Target sequence, a WYL domain-containing protein from Bacillaceae (possibly a single domain of it): MGYLFRESMDHQKPIQVIYLSKKGEISQRNIIIMKKTATSIIARCLLRGKMRTFRVDQILAASFTSSDYSS

Starting binder, a 125-residue nanobody (VHH): DVQLVESGGGSVQAGGSLRLSCAASGKTSNILLMGWFRQAPGKEREGVAAGNRKGTYTYYADSVKGRFTVSLDNAENTVYLQMNSLKPEDTALYYCAALAIISMYGGGISVEWYWGQGTQVTVSS

Predicted complex (target, then binder):
Amino acid sequence: MGYLFRESMDHQKPIQVIYLSKKGEISQRNIIIMKKTATSIIARCLLRGKMRTFRVDQILAASFTSSDYSS
Amino acid sequence: DVQLVESGGGSVQAGGSLRLSCAASGKTSNILLMGWFRQAPGKEREGVAAGNRKGTYTYYADSVKGRFTVSLDNAENTVYLQMNSLKPEDTALYYCAALAIISMYGGGISVEWYWGQGTQVTVSS
Repeated sequence: MGYLFRESMDHQKPIQVIYLSKKGEISQRNIIIMKKTATSIIARCLLRGKMRTFRVDQILAASFTSSDYSS
Repeated sequence: DVQLVESGGGSVQAGGSLRLSCAASGKTSNILLMGWFRQAPGKEREGVAAGNRKGTYTYYADSVKGRFTVSLDNAENTVYLQMNSLKPEDTALYYCAALAIISMYGGGISVEWYWGQGTQVTVSS
């Protein structure tokens, strides 16, 4: 995941994450990571443009996407 | 795909304990999360407990915290639910569930829930 996170931050590459919320809900989101801490990422969600914080230990899977958002 | 087989259900008196087991087979390397849901008559299915494959995160419904413990055995691809201090309100059909990666179109990832047939838990007062 470190490579995916660096590529997203450094090159504005979209990634898809599968995330488990504290309430037990599963979400699938396309994001671009803006900032990373030791335990969290702060990212722009591409569907609505909103910023969200994701805990790294709650990210179940991540992958690069084929996305119209990349140039 | 993933197949799930539950066991360990039964009838107990209030205050008793049961241990549920669920063995996964098939494409088990695609599993990200395993857990338990339940459905009582006339109610919606609700999540009970789950754990991620790495063992770094667990989820419990508020109604079962402190009484139920979920655990995963990655070598056996098996999830367990230890249910202690059982109450009549815990009576339900308990389903094993696994969240797994499936094939993707367009270069992303997708996930789907896989379900067991369910095992009945009945707690009498």

The site lies largely on the target's strands, where Ile18, Leu20, Ile26, Leu60, Ala61 and Ala62 form a nonpolar surface bordered by Gln16, Gln58, Ser63 and the loop residues Lys23 and Ser66. All three of the nanobody's complementarity-determining regions (CDRs) touch it. Residues are numbered sequentially along each chain, not by an antibody scheme. Every structure and binding effect described here is a computed prediction, not a measurement.

Trial 1 replaces binder leucine 32 with isoleucine in CDR1 and lysine 54 with arginine in CDR2. This variant of the starting design is predicted to be a much stronger binder. Ile32 rests against target Leu60 and Ala61, as the leucine does. Lys54 has no consistent partner, whereas Arg54 forms a hydrogen bond to the backbone of target Ile59. Binder Leu33 gains contact with target Leu60, and binder Tyr57 meets target Asp57 while losing its bond to the Ser21 backbone. Arginine's long, donor-rich side chain suits exposed backbone carbonyls and may explain the gain, but neither replacement is tested alone. Both are retained, and this design becomes the current lead.

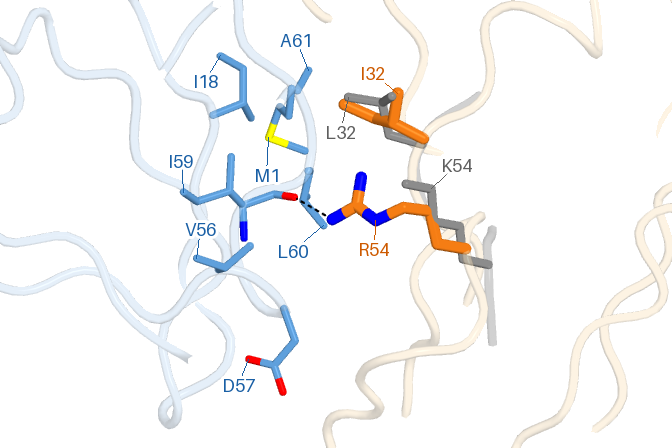
Leucine 32 to isoleucine and lysine 54 to arginine near target Ile59, Leu60 and Ala61, with old side chains in gray, new ones in orange and target residues in blue. Throughout, dashed lines are the polar contacts of just the one model drawn; the text follows the consensus of the predictions, so the two can differ.

Trial 2 changes methionine 104 to leucine and glycine 108 to threonine, both in the binder's CDR3. With these applied, predicted binding goes down. Met104 grazes target Ser63, and Leu104 loses even that contact. Thr108 brushes target Gln16 and Gln28, where the glycine brushes Gln16 and Thr65. Such marginal contacts explain little, although a branched residue in place of glycine may restrict the loop. The current lead stands.

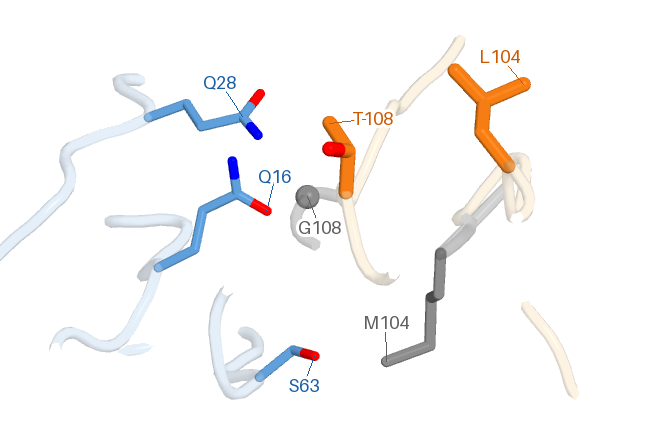
Methionine 104 to leucine and glycine 108 to threonine, with target Gln16, Gln28 and Ser63.

In trial 3, the binder's CDR2 is changed from tyrosine 59 to serine. The predicted result is impaired binding. The tyrosine lies against target Lys22, Lys23 and Gly24, while serine only skims the stretch from Leu20 to Gly24. A broad ring can cover lysine methylenes and the exposed backbone at a glycine, and serine is probably too small to do so. Tyrosine stays.

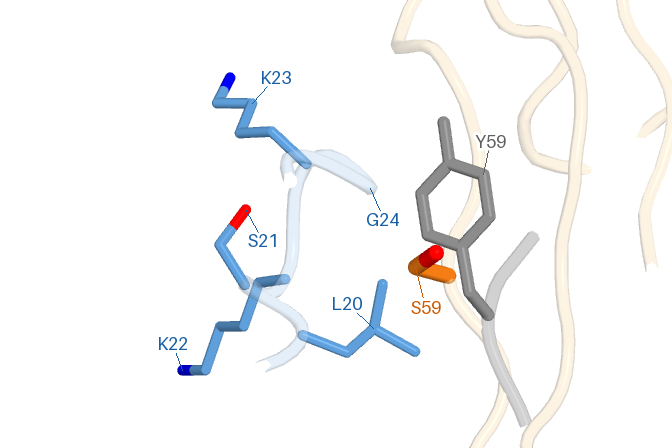
Tyrosine 59 to serine beside target residues Leu20 through Gly24.

Trial 4 takes binder tyrosine 59 to glycine. Against the target, this variant is predicted to perform far worse than the current lead. No reliable bound arrangement emerges, so its contacts cannot be described. Glycine removes the whole side chain that covers target Lys22 to Gly24 and adds backbone flexibility, either of which could make it more costly than serine. It is discarded.

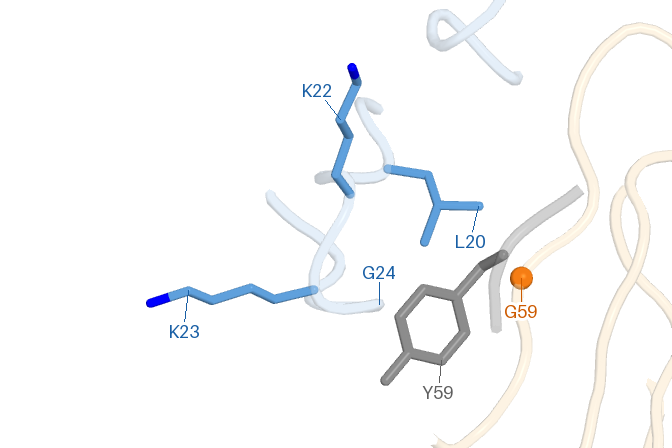
Tyrosine 59 to glycine, with target Leu20, Lys22, Lys23 and Gly24.

Trial 5 combines binder leucine 33 to asparagine with tyrosine 59 to glycine, which amounts to a large predicted setback. The complex again cannot be modelled with confidence. In the current lead, Leu33 touches target Leu20 and Leu60, nonpolar neighbors that seem ill suited to an amide. However, Gly59 alone produces a similar result, so the asparagine's effect is unknown. Neither is kept.

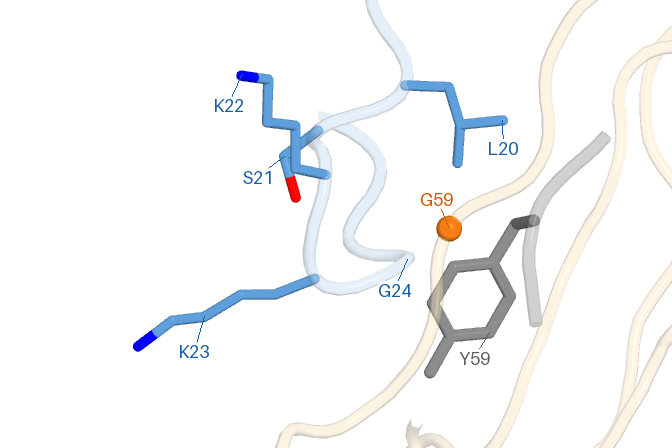
Tyrosine 59 to glycine, with target residues Leu20 through Gly24.

Trial 6 makes three CDR3 replacements: glycine 106 to arginine, glycine 108 to histidine and valine 111 to phenylalanine. As a variant of the current lead, this is expected to be a much weaker binder, and its placement on the target is uncertain. Beforehand, the glycines lightly touch target Ser66 (from 106) and Gln16 and Thr65 (from 108), and Val111 sits against target Ile18. The larger side chains may crowd the interface or distort the loop, but no single one can be blamed. The set is dropped.

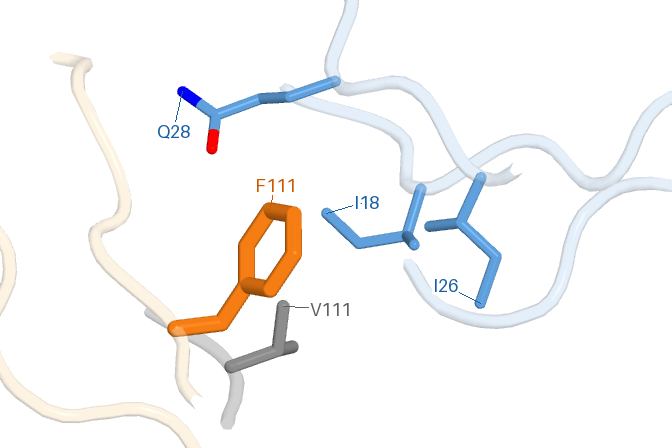
Valine 111 to phenylalanine near target Ile18, Ile26 and Gln28.

If binder isoleucine 109 is changed to threonine, as in trial 7, predicted binding falls sharply. This CDR3 isoleucine nestles against target Ile18, Ala61, Ala62 and Ser63, while its backbone forms hydrogen bonds to Gln16 and Gln28. The threonine variant yields no dependable model of the complex. A shorter, polar side chain probably fills this largely nonpolar patch poorly and may also unsettle the backbone bonds. The current lead is unchanged.

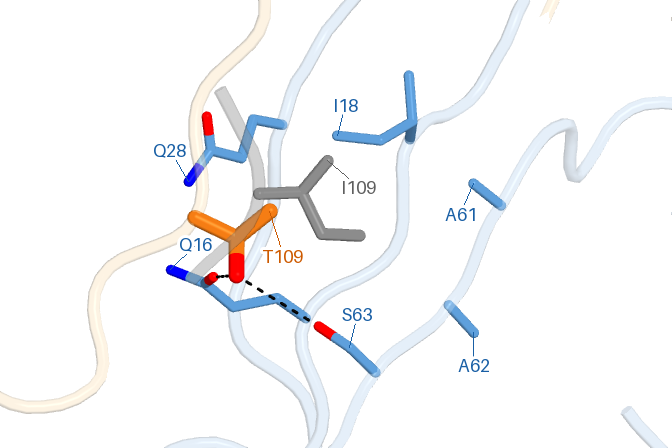
Isoleucine 109 to threonine among target Gln16, Ile18, Gln28, Ala61, Ala62 and Ser63.

Trial 8 changes the binder's CDR3 from valine 111 to isoleucine, and predicted binding is enhanced. Both side chains contact target Ile18, so the gain involves no new partner. Isoleucine keeps valine's branching and adds a carbon, which plausibly gives a closer nonpolar fit. The replacement joins the current lead.

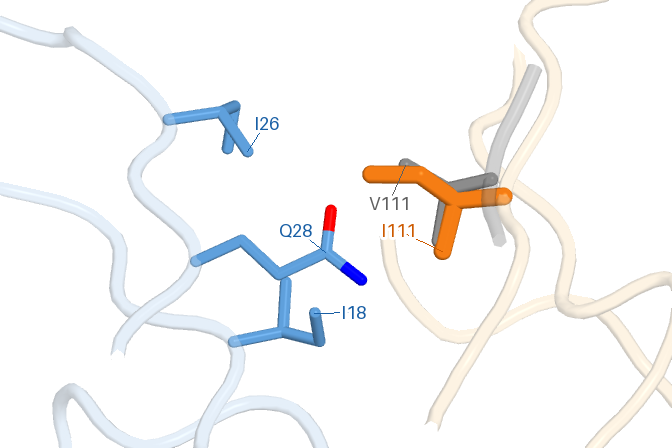
Valine 111 to isoleucine near target Ile18, Ile26 and Gln28.

Trial 9 changes CDR3 methionine 104 to tyrosine, glycine 106 to arginine and isoleucine 109 to methionine. In the prediction, this variant outperforms the current lead. Tyr104 retains the contact with target Ser63. Met109 preserves the isoleucine's packing against target Gln16, Ile18 and Ala61 to Ser63, along with its backbone bonds, consistent with a need for a sizeable nonpolar residue. Where Gly106 only grazes target Thr65, Arg106 bonds through its backbone to target Ser66, including a backbone-to-backbone pairing. The starting design makes these bonds with glycine, so they do not require arginine. Binder Ile32 also gains target Ile18, and binder Ile111 gains target Gln28. Credit cannot be divided among the three replacements, and all are carried forward.

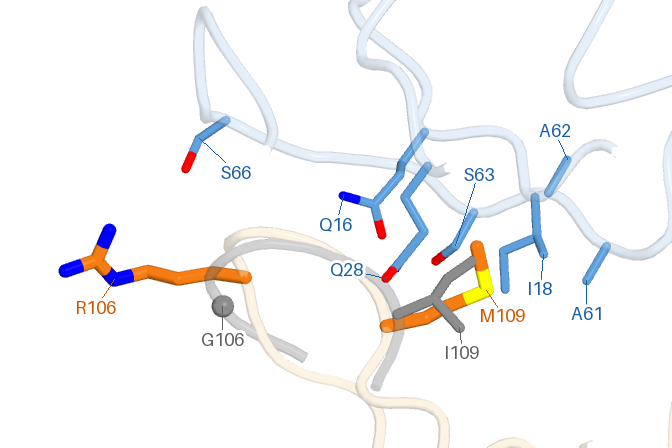
Isoleucine 109 to methionine and glycine 106 to arginine, with target Gln16, Ile18, Gln28, Ala61 to Ser63 and Ser66.

Trial 10, threonine 56 to valine with tyrosine 59 to aspartate in the binder's CDR2, is a large predicted setback. No trustworthy binding arrangement is found. Valine removes the hydroxyl of a residue that lightly touches target Asp57, and aspartate removes the ring covering target Lys22 to Gly24. Together with the serine and glycine results, this suggests that the lysines are better served by a broad surface than by a short opposite charge, although the valine may contribute. Both are rejected.

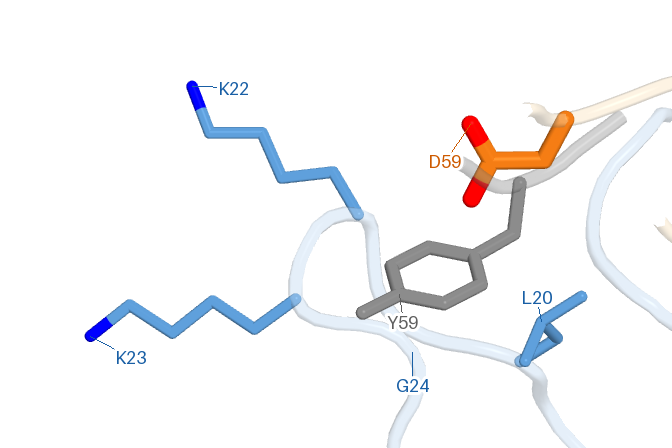
Tyrosine 59 to aspartate, with target Leu20, Lys22, Lys23 and Gly24.

Trial 11 replaces a residue in each CDR: isoleucine 32 with threonine, tyrosine 57 with leucine and tyrosine 104 with tryptophan. The variant is predicted to bind much more weakly than the current lead. Thr32 gives up target Ile18 and Ala61 and only skims Leu60. Leu57 keeps target Leu20 and Gln58 but trades Asp57 for Leu60, and Trp104 loses target Ser63. Binder Leu33 leaves target Leu20, and binder Asn52 and Arg54 lose hydrogen bonds to the backbone of target Asp57 and Val56, respectively. New contacts from binder Ile101 and Gly108 apparently do not compensate. The losses cannot be traced to one replacement, and none is adopted.

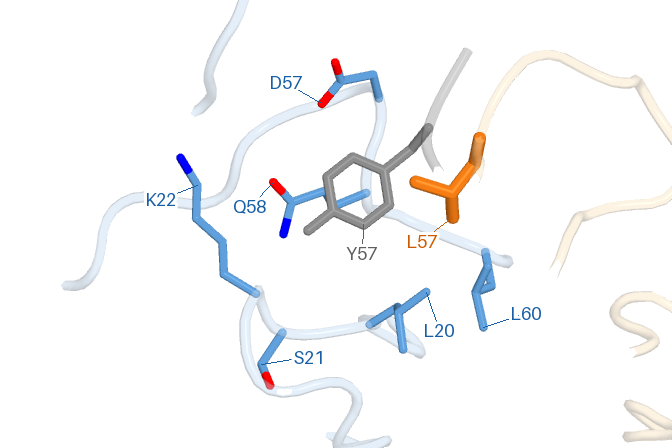
Tyrosine 57 to leucine, with target Leu20, Ser21, Lys22, Asp57, Gln58 and Leu60.

When trial 12 changes CDR1 leucine 33 to methionine, predicted binding decreases. Methionine keeps target Leu20 and Leu60 and also reaches Ile26, so the contacts do not explain the loss. Its more flexible chain may cost more to hold in place than the compact leucine, which is retained.

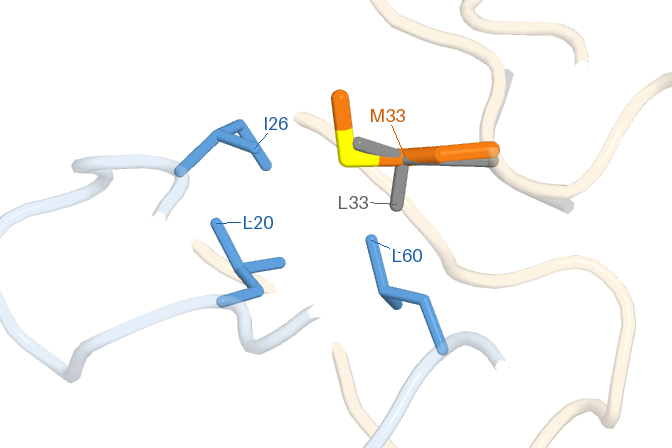
Leucine 33 to methionine among target Leu20, Ile26 and Leu60.

In trial 13, the binder's CDR1 is changed from asparagine 30 to glycine, and the prediction is enhanced binding. Neither residue makes lasting contact with the target, but other contacts shift. Binder Asn52 gains target Leu60, binder Arg54 gains target Met1, and binder Thr56 bonds to the backbone of target Asp57. Meanwhile, binder Leu33 loses target Leu20 and binder Tyr57 loses target Asp57. The effect is presumably indirect, with glycine permitting a CDR1 shape that lets neighboring CDR2 settle more favorably. Gly30 enters the current lead.

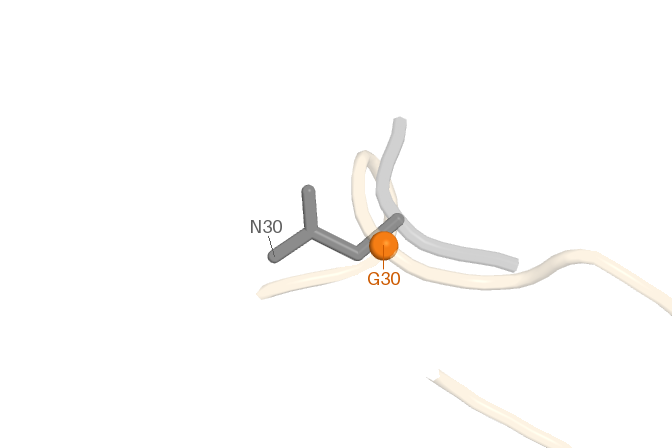
Asparagine 30 to glycine, with no target residue near enough to be drawn.

Trial 14 takes CDR2 tyrosine 57 to valine, and this variant fares far worse than the current lead in predicted binding. The tyrosine lies against target Leu20 and Gln58, whereas valine holds no stable contact. Binder Asn52, Arg54 and Thr56 also lose the interactions gained in trial 13, despite new backbone hydrogen bonds from binder Thr58 and Gly108. The ring therefore appears both to supply contact and to help position CDR2. Tyrosine is kept.

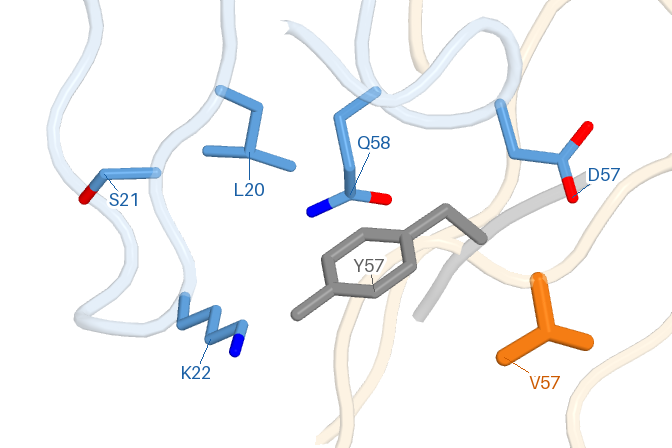
Tyrosine 57 to valine, with target Leu20, Ser21, Lys22, Asp57 and Gln58.

Trial 15 pairs binder tyrosine 57 to glutamate with tyrosine 105 to asparagine, and the predicted outcome is a large setback. Glu57 still touches target Gln58, but loses Leu20 and places a negative charge near target Asp57. Binder Asn52, Arg54 and Tyr59 lose target Leu60, Met1 and Lys22, respectively. Position 105 in CDR3 has no consistent target contact with either residue. Lost packing and repulsion at position 57 are the likelier causes, though an effect on CDR3 shape is possible. The current lead stands.

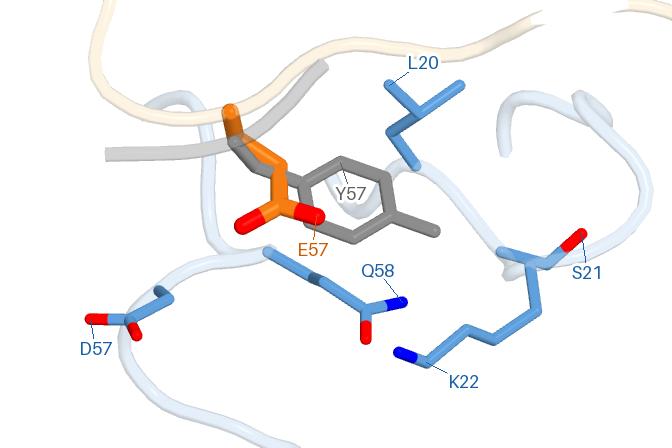
Tyrosine 57 to glutamate, with target Leu20, Ser21, Lys22, Asp57 and Gln58.

Trial 16 changes asparagine 52 to threonine in CDR2, and glycine 107 to glutamine and isoleucine 111 to leucine in CDR3. The variant is predicted to bind about as well as the current lead. Thr52 keeps target Leu60 but lacks the bond to the Asp57 backbone. Gln107 exchanges the glycine's backbone bonds to target Gln16 and Thr65 for glancing contacts. Leu111 touches target Ile18 as well as Gln28, while binder Ile32 loses target Ala61. The added packing may offset the losses, or each effect may be small. None is carried forward.

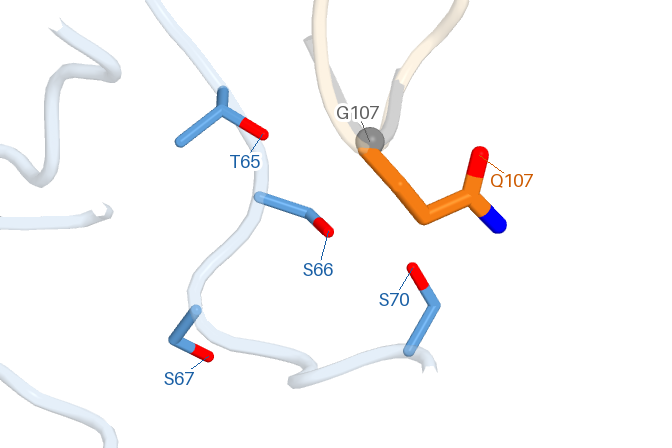
Glycine 107 to glutamine near target Thr65, Ser66, Ser67 and Ser70.

The best design overall is the one from trial 13, carrying Gly30, Ile32, Arg54, Tyr104, Arg106, Met109 and Ile111. Its interface is modelled with confidence, and it is predicted to bind far better than the starting nanobody.

Final sequence: DVQLVESGGGSVQAGGSLRLSCAASGKTSGIILMGWFRQAPGKEREGVAAGNRRGTYTYYADSVKGRFTVSLDNAENTVYLQMNSLKPEDTALYYCAALAIISYYRGGMSIEWYWGQGTQVTVSS

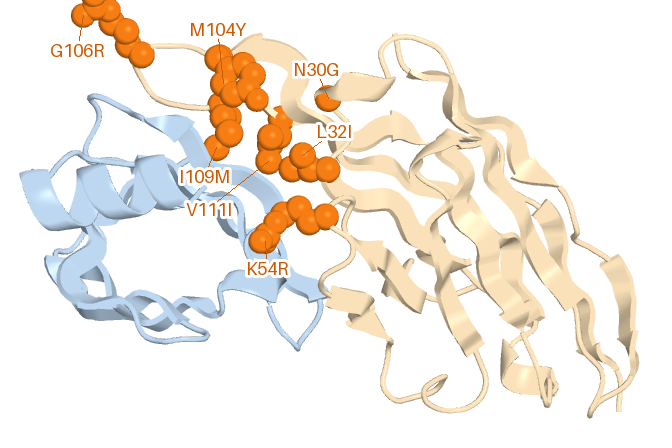
The whole final complex, with the target in pale blue, the binder in pale orange and side chains that differ from the start as orange spheres.

Against this target, the predictions favor nonpolar packing at the center of the site, flanked by aromatic rings and hydrogen bonds involving the backbone. The clearest anchors are binder Tyr57 against target Leu20 and Gln58, binder Tyr59 across target Lys22 to Gly24, and methionine or isoleucine at binder position 109 against target Ile18 and Ala61 to Ser63. Branched nonpolar residues support them: binder Ile32 and Leu33 at target Leu60, and isoleucine in preference to valine at binder position 111, near target Ile18 and Gln28. At the edges, the favored designs bond to the backbone of target Val56, Asp57 and Ile59 through binder Asn52, Arg54 and Thr56, and to target Gln16, Gln28, Thr65 and Ser66 through the CDR3 backbone. Binder Arg54, Tyr104 and Arg106 are supported only as parts of combinations, while Gly30 helps on its own without touching the target. The predictions disfavor small side chains in place of either anchoring tyrosine, threonine at binder position 109, methionine at binder position 33 and, with less certainty, a negative charge beside target Asp57.